The target is a solute-binding protein family 3/N-terminal domain-containing protein from Chromobacteriaceae, possibly just one domain of it.

Target sequence: MRRVPTLDTPALPLAAALAMAMAMAGAHGQPLRACASDADFPPYVFTASSGESGVAQDTGLAINVLQRALRRAGLEPAAVQRLPWKRCREMVAHGQLDIAIDVPTRELDPARFLATDAYATVHHLYFYSRRKHPDAAPLRSPDDLKRFRACGLFGSNLTALGAAPSRQDTGAKNVRSAIAKVAEDRCDVFIEFKEVIDNLSQRDAALRDAINQPGLARAELPGEAPAGLHFEFTPATKDGVALRQSFNATIRDLTRNGEMERMTP

Starting binder: MSEEEEEELLKIDFQQLENEIKEAKTVEDLLKFARILKKMEKSPDFVLSTDNEEYEKYEEAENALLARMDELGVDKADEEKVDEIFE

Predicted complex (target, then binder):
Amino acid sequence: MRRVPTLDTPALPLAAALAMAMAMAGAHGQPLRACASDADFPPYVFTASSGESGVAQDTGLAINVLQRALRRAGLEPAAVQRLPWKRCREMVAHGQLDIAIDVPTRELDPARFLATDAYATVHHLYFYSRRKHPDAAPLRSPDDLKRFRACGLFGSNLTALGAAPSRQDTGAKNVRSAIAKVAEDRCDVFIEFKEVIDNLSQRDAALRDAINQPGLARAELPGEAPAGLHFEFTPATKDGVALRQSFNATIRDLTRNGEMERMTP
Amino acid sequence: MSEEEEEELLKIDFQQLENEIKEAKTVEDLLKFARILKKMEKSPDFVLSTDNEEYEKYEEAENALLARMDELGVDKADEEKVDEIFE
Repeated sequence: MRRVPTLDTPALPLAAALAMAMAMAGAHGQPLRACASDADFPPYVFTASSGESGVAQDTGLAINVLQRALRRAGLEPAAVQRLPWKRCREMVAHGQLDIAIDVPTRELDPARFLATDAYATVHHLYFYSRRKHPDAAPLRSPDDLKRFRACGLFGSNLTALGAAPSRQDTGAKNVRSAIAKVAEDRCDVFIEFKEVIDNLSQRDAALRDAINQPGLARAELPGEAPAGLHFEFTPATKDGVALRQSFNATIRDLTRNGEMERMTP
Repeated sequence: MSEEEEEELLKIDFQQLENEIKEAKTVEDLLKFARILKKMEKSPDFVLSTDNEEYEKYEEAENALLARMDELGVDKADEEKVDEIFE
């Protein structure tokens, strides 16, 4: 018995096949919507003038890792927007946005989100007045922070670090302003990530001089293990488990290959 | 929170609220403002529907509350009341 080959291919009309392909491409080509804090967080997410035009744009290591991971997954680049941090997290939790960027390990919430592995390691330092504390750094245990007036930049989450809600000030717009508050005794401590301070001071000589002034000292937060920075996905993310695994593979490859430092713009 | 209560929260003039906070003279007034701000934080309709500029005004009012508490030199018992409200 020989099968006679049939040449009848059930083919859609050319116009219908083109329309179906375009519709499917459009549905699969919808960019994911990501957010990060509207407070600059260099080198991870910040606004910089770039290129020959000097147009301000959002950039950073975390954005570059995000887009690399999406490209590896066969997805379009994400639209990234800067929002107040609480708003960013809530919009992702409710599925109005898809991805939160730069979520610290301490803030991870597996009940509301699907998180990636860390793509960076961070830890806090604090600045204090050497005049007020000439002999030793004033924070000696994690529990000490709640009895100090703690300052941070706009968008900082000092409560997550153990600062008392009633004794904090997150109104400083920049590091120099926060340091001035410490020098003026309006704050007992100014808390920020060491990695942020190191990056800013490498790029700003006036800031280097300010943070190294004789009246100012710094120390690491006591009892803090280094924390990760993560992406968090809305639970509504299509194929979210597979997407997380693709992101984790990208993060691992960048780390093992020594390429992660080159993701800094 | 009732639908009517949530609608009234959305009508708050945060610039006026910040100004009232900065002028507050009693801890009881500050506790009242703290409760209002906490209700706003818990309101999904406020967080998800308010534009970014208006949300930033809310955050400025919250910071003003904390600064005013420090200016008035509130005692430990009153600090604990505020901490309880914000939890």

Every structure and binding outcome here comes from a computer prediction, and none has been measured in the lab.

Problem: If I introduce E56S and E79M into the binder, does predicted binding go down?

Solution: Yes, it drops, and the starting sequence remains the parent. The binder's Glu56 sits near the target's like-charged Asp38, while its Glu79 forms a salt bridge with the target's Arg167, which methionine cannot do. The variant has no reliable placement on the target, so its contacts cannot tell us which mutation is responsible.

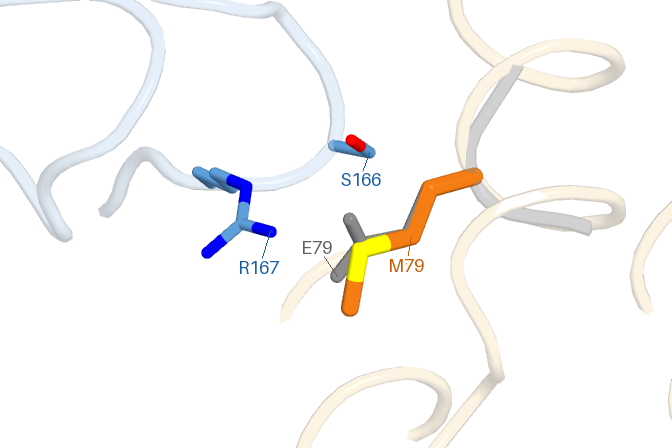
E79M beside the target's Ser166 and Arg167, with the old side chain gray, the new one orange and target residues blue. Throughout, dashed lines are the polar contacts of just the one model drawn; the text counts only contacts that most of the models share.

Problem: Do Y55W and E56Y improve predicted recognition of the target?

Solution: Yes, and this becomes the parent sequence. Both sit in the binder's helix 5. Tyr55 rests only on the target's Pro84, whereas the larger Trp55 also reaches Lys86 and Arg87. Tyr56 replaces the likely repulsion from the target's Asp38 with a hydrogen bond and leans on Pro84 too. Either mutation could be helping.

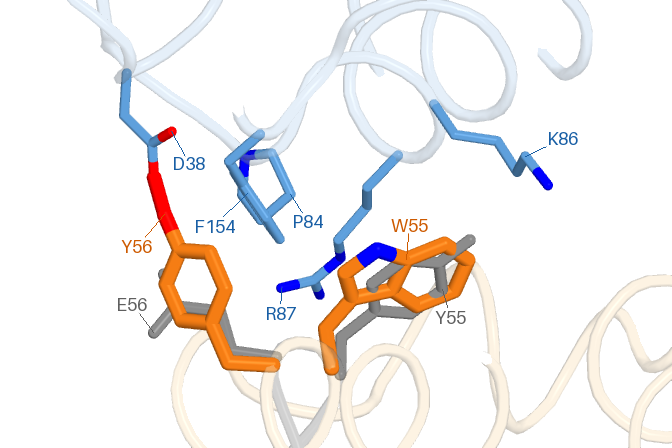
Y55W and E56Y among the target's Asp38, Pro84, Lys86, Arg87 and Phe154.

Problem: Is the W55V, E79I variant predicted to bind less well than the parent sequence?

Solution: Yes, far less well, so it is discarded. No trustworthy bound structure emerges. Valine is probably too small to cover the target's Pro84, Lys86 and Arg87 as tryptophan does, but isoleucine also gives up the salt bridge to Arg167.

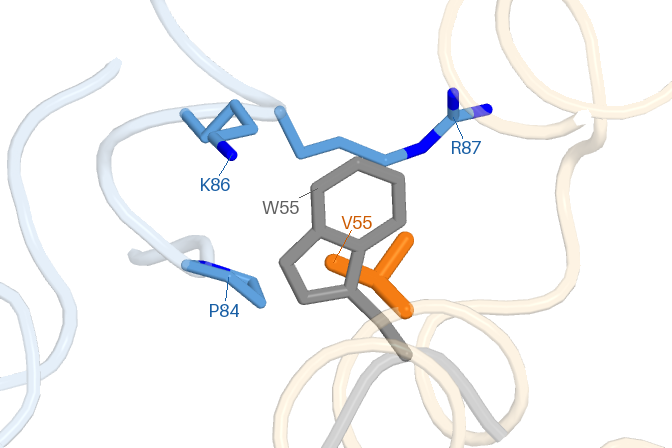
W55V with the target's Pro84, Lys86 and Arg87.

Problem: Would N63Q and A67D tighten or loosen the modelled grip?

Solution: Tighten it, and both are carried forward. In helix 5, the binder's Asn63 only grazes the target's Thr170 and Gly171. The longer Gln63 lies against Asp169 and hydrogen-bonds to the Thr170 backbone, a plausible source of the gain. The binder's Ala67 just brushes the target's Arg149, and Asp67 lands near the like-charged Asp169, which offers no obvious benefit in this structure.

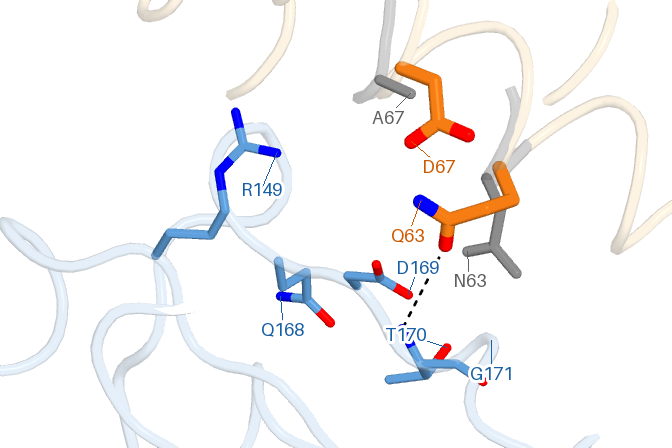
N63Q and A67D facing the target's Arg149 and Gln168 through Gly171.

Problem: With T50I, E62Q and L66I, would you expect a stronger or weaker binder?

Solution: Neither, and the parent sequence stands. The binder's Ile50 keeps a backbone hydrogen bond to the target's Arg87. Gln62 loses the salt bridge to the target's Lys86, and Ile66 only skims Ser166, where leucine sat snugly. New contacts with the target's His94 and Phe154 may compensate.

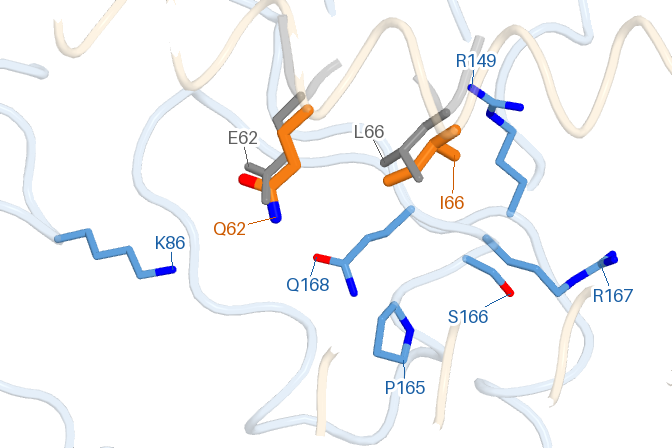
L66I and E62Q near the target's Lys86, Arg149 and Pro165 through Gln168.

Problem: What is the net predicted effect of L48A, T50I and D70L?

Solution: A net gain, giving a new parent sequence. In helix 4, the binder's Leu48 touches the target's Met91, His94 and Gln96, while Ala48 keeps only Gln96. The binder's Pro44 now meets His94 and makes a backbone hydrogen bond to Gln96, so the smaller side chain may let this helix settle differently. Ile50 preserves threonine's contacts with the target's Arg87, and Leu70 gives up a salt bridge to Arg149. No single mutation can take the credit.

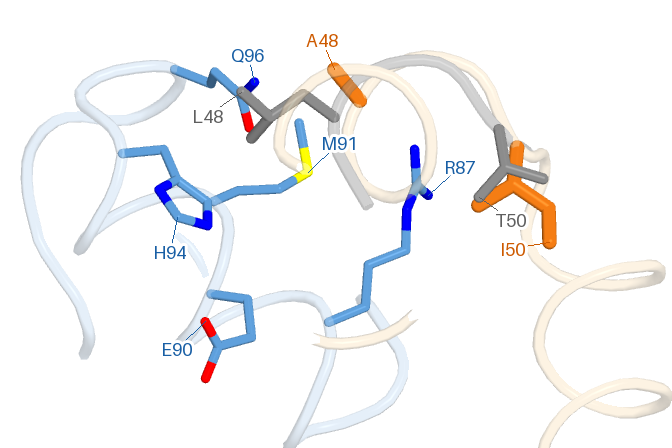
L48A and T50I beside the target's Arg87, Glu90, Met91, His94 and Gln96.

Problem: If I introduce Y58L, does predicted binding go down?

Solution: No, it goes up, and Leu58 joins the parent sequence. Neither tyrosine nor leucine at this helix 5 position touches the target consistently, so the effect is presumably indirect. Elsewhere, the binder's Lys42 gains a backbone hydrogen bond to the target's His94, and its Glu60 reaches the target's Phe154.

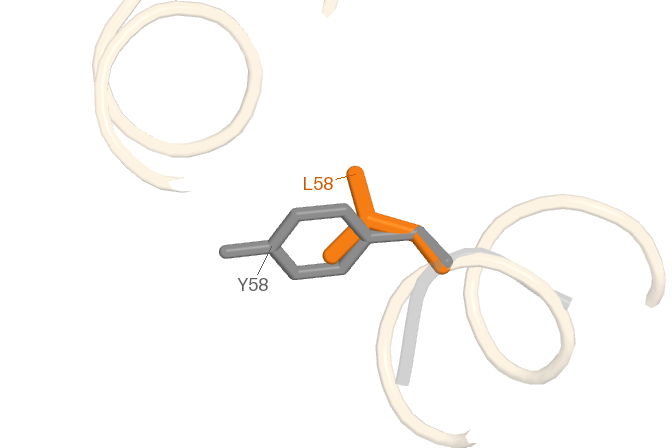
Y58L, with no target residue close enough to be drawn.

Problem: Do E41D, W55Q and Y56R improve predicted recognition?

Solution: No, it worsens sharply, and the parent sequence stays. The binder's Asp41 keeps the salt bridge to the target's Lys86, and Arg56 forms one with Asp38. But Arg56 loses tyrosine's packing on the target's Pro84 and Phe154, Gln55 retains only Pro84, and the binder's Lys42 lets go of Glu90 and His94. A new charge pair apparently cannot make up for these losses.

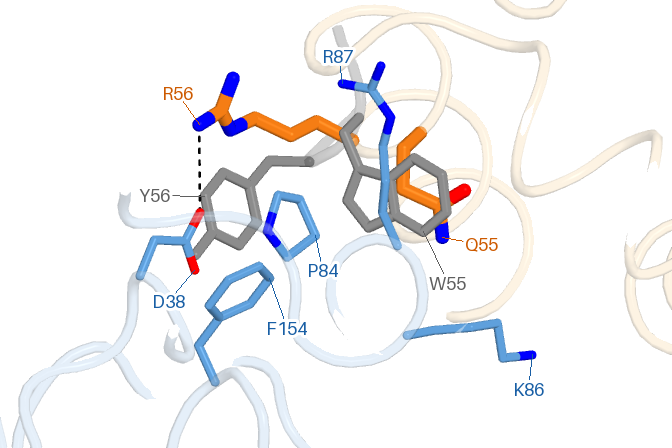
Y56R and W55Q among the target's Asp38, Pro84, Lys86, Arg87 and Phe154.

Problem: Is the Q15D, N52D variant predicted to bind less well than the parent sequence?

Solution: No, about as well, and it is not adopted. Binder position 15 has no stable contact either way. At position 52, aspartate turns asparagine's hydrogen bond with the target's Arg87 into a salt bridge but sits near the target's Asp38. Attraction and repulsion may cancel.

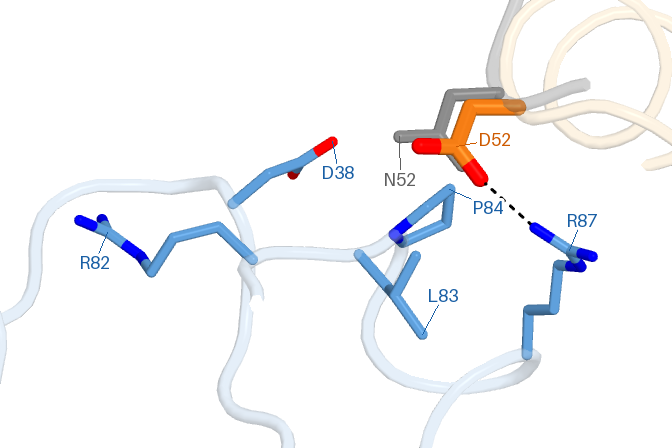
N52D with the target's Asp38, Arg82, Leu83, Pro84 and Arg87.

Problem: Would A48L, W55Y and L70D tighten or loosen the modelled grip?

Solution: Loosen it greatly, so these returns to the starting residues are dropped. The binder's Leu48 packs on the target's Glu90, Met91 and His94 but lacks alanine's backbone hydrogen bond to Arg87. Tyr55 covers only the target's Pro84, and Asp70 regains Arg149. The binder's Glu41 and Lys42 lose their salt bridges, suggesting that the local gains come with a poorer overall fit.

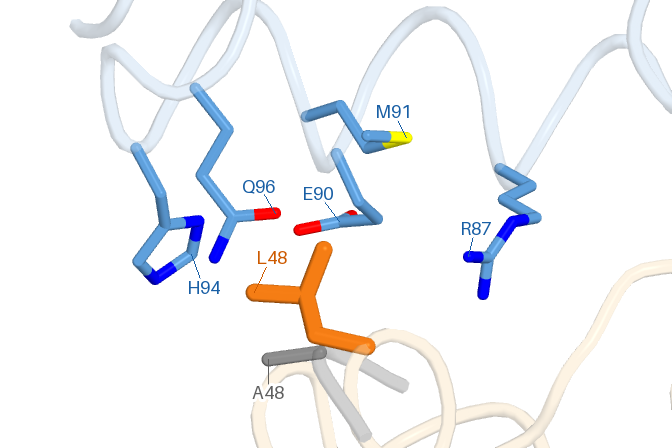
A48L near the target's Arg87, Glu90, Met91, His94 and Gln96, with the old binder laid onto the new pose.

Problem: With P44Y, L70N and D83Q, would you expect a stronger or weaker binder?

Solution: Neither, so the parent sequence is unchanged. The binder's Tyr44 keeps proline's contacts and adds packing on the target's Gln96, while Asn70 settles closer to Ser166. Gln83 trades a hydrogen bond to the target's Ser166 backbone for contact with Thr159. These exchanges seem to even out.

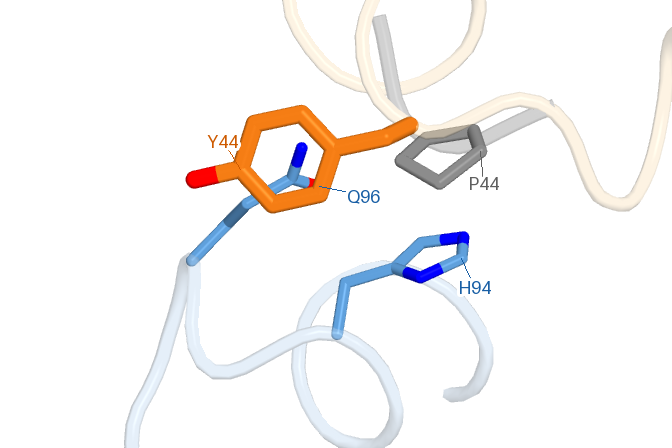
P44Y against the target's His94 and Gln96.

Problem: What is the net predicted effect of Y56F, E62D and D67Q?

Solution: A large loss, and none is kept. The binder's Phe56 still rests on the target's Pro84 and Phe154 but has no hydroxyl to offer Asp38. Asp62 preserves the salt bridge to the target's Lys86. The parent's Asp67 by now pairs with the target's Arg149, and neutral Gln67 breaks that pairing. Either missing polar link could matter.

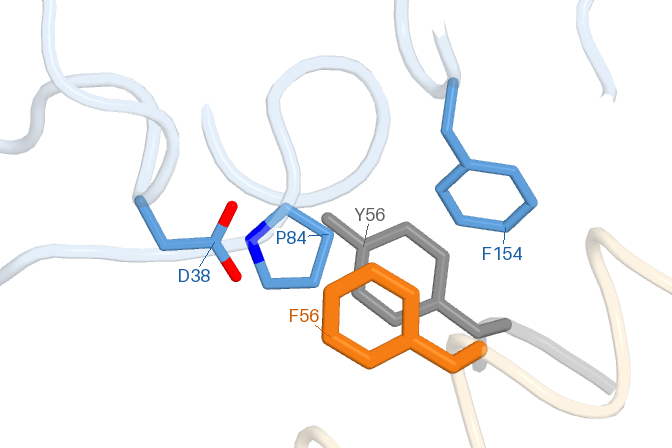
Y56F with the target's Asp38, Pro84 and Phe154.

Problem: If I introduce E23N and N52D, does predicted binding go down?

Solution: No, it holds steady, and the parent sequence is retained. Binder position 23 makes no lasting contact before or after. Asp52 again pairs with the target's Arg87 while sitting near Asp38, supporting the idea of an even trade.

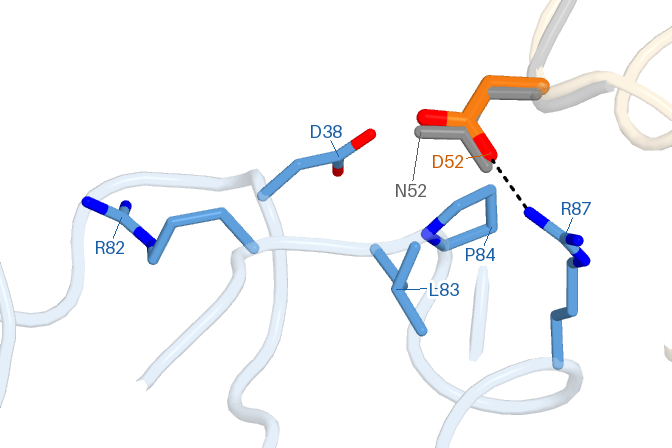
N52D beside the target's Asp38, Arg82, Leu83, Pro84 and Arg87.

Problem: Do E59V and E60V improve predicted recognition?

Solution: No, it worsens, and both are rejected. The binder's two glutamates lie against the target's Phe154. Val59 keeps that contact but Val60 does not, and the binder's Glu62 loses its salt bridge to the target's Lys86. Valine is short and a poor helix former, which may unsettle helix 5.

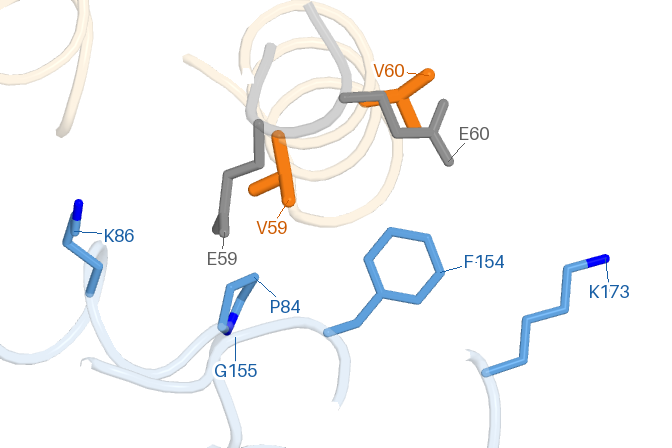
E59V and E60V near the target's Pro84, Lys86, Phe154, Gly155 and Lys173.

The best design comes from the Y58L trial and carries L48A, T50I, Y55W, E56Y, Y58L, N63Q, A67D and D70L. It is predicted to bind far better than the starting binder, with a confidently modelled interface.

Final sequence: MSEEEEEELLKIDFQQLENEIKEAKTVEDLLKFARILKKMEKSPDFVASIDNEEWYKLEEAEQALLDRMLELGVDKADEEKVDEIFE

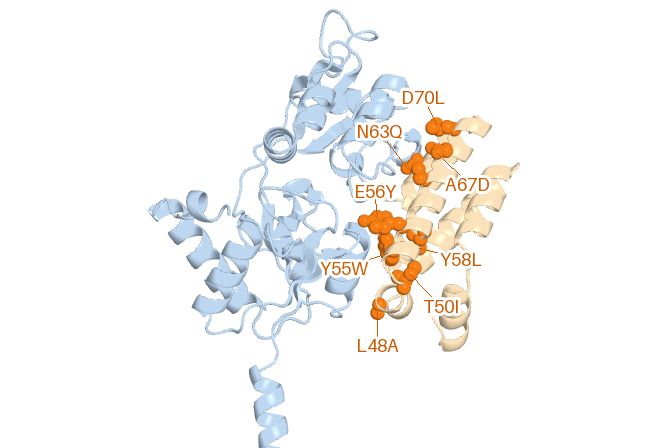
The final complex, with the target pale blue, the binder pale orange and the side chains that differ from the start shown as orange spheres.

The predictions favor a binder with aromatics on helix 5: Trp55 across the target's Pro84, Lys86 and Arg87, and Tyr56 touching Phe154 and hydrogen-bonding to Asp38. Around them, they favor Gln63 reaching the target's backbone near Thr170, an acidic residue at 67 for Arg149, and leucine at 58. A small residue at binder position 48 appears to suit the backbone contacts that positions 47 to 50 make with the target's Arg87. The binder's Glu41 and Glu62 pair with the target's Lys86, and its Lys42 with Glu90, though the link from position 62 looks dispensable.

The predictions argue against shrinking Trp55, replacing Tyr56 or Glu79, neutralizing Asp67, or putting valines at 59 and 60. Each of those warnings comes from mutations made in combination, so the individual costs remain uncertain.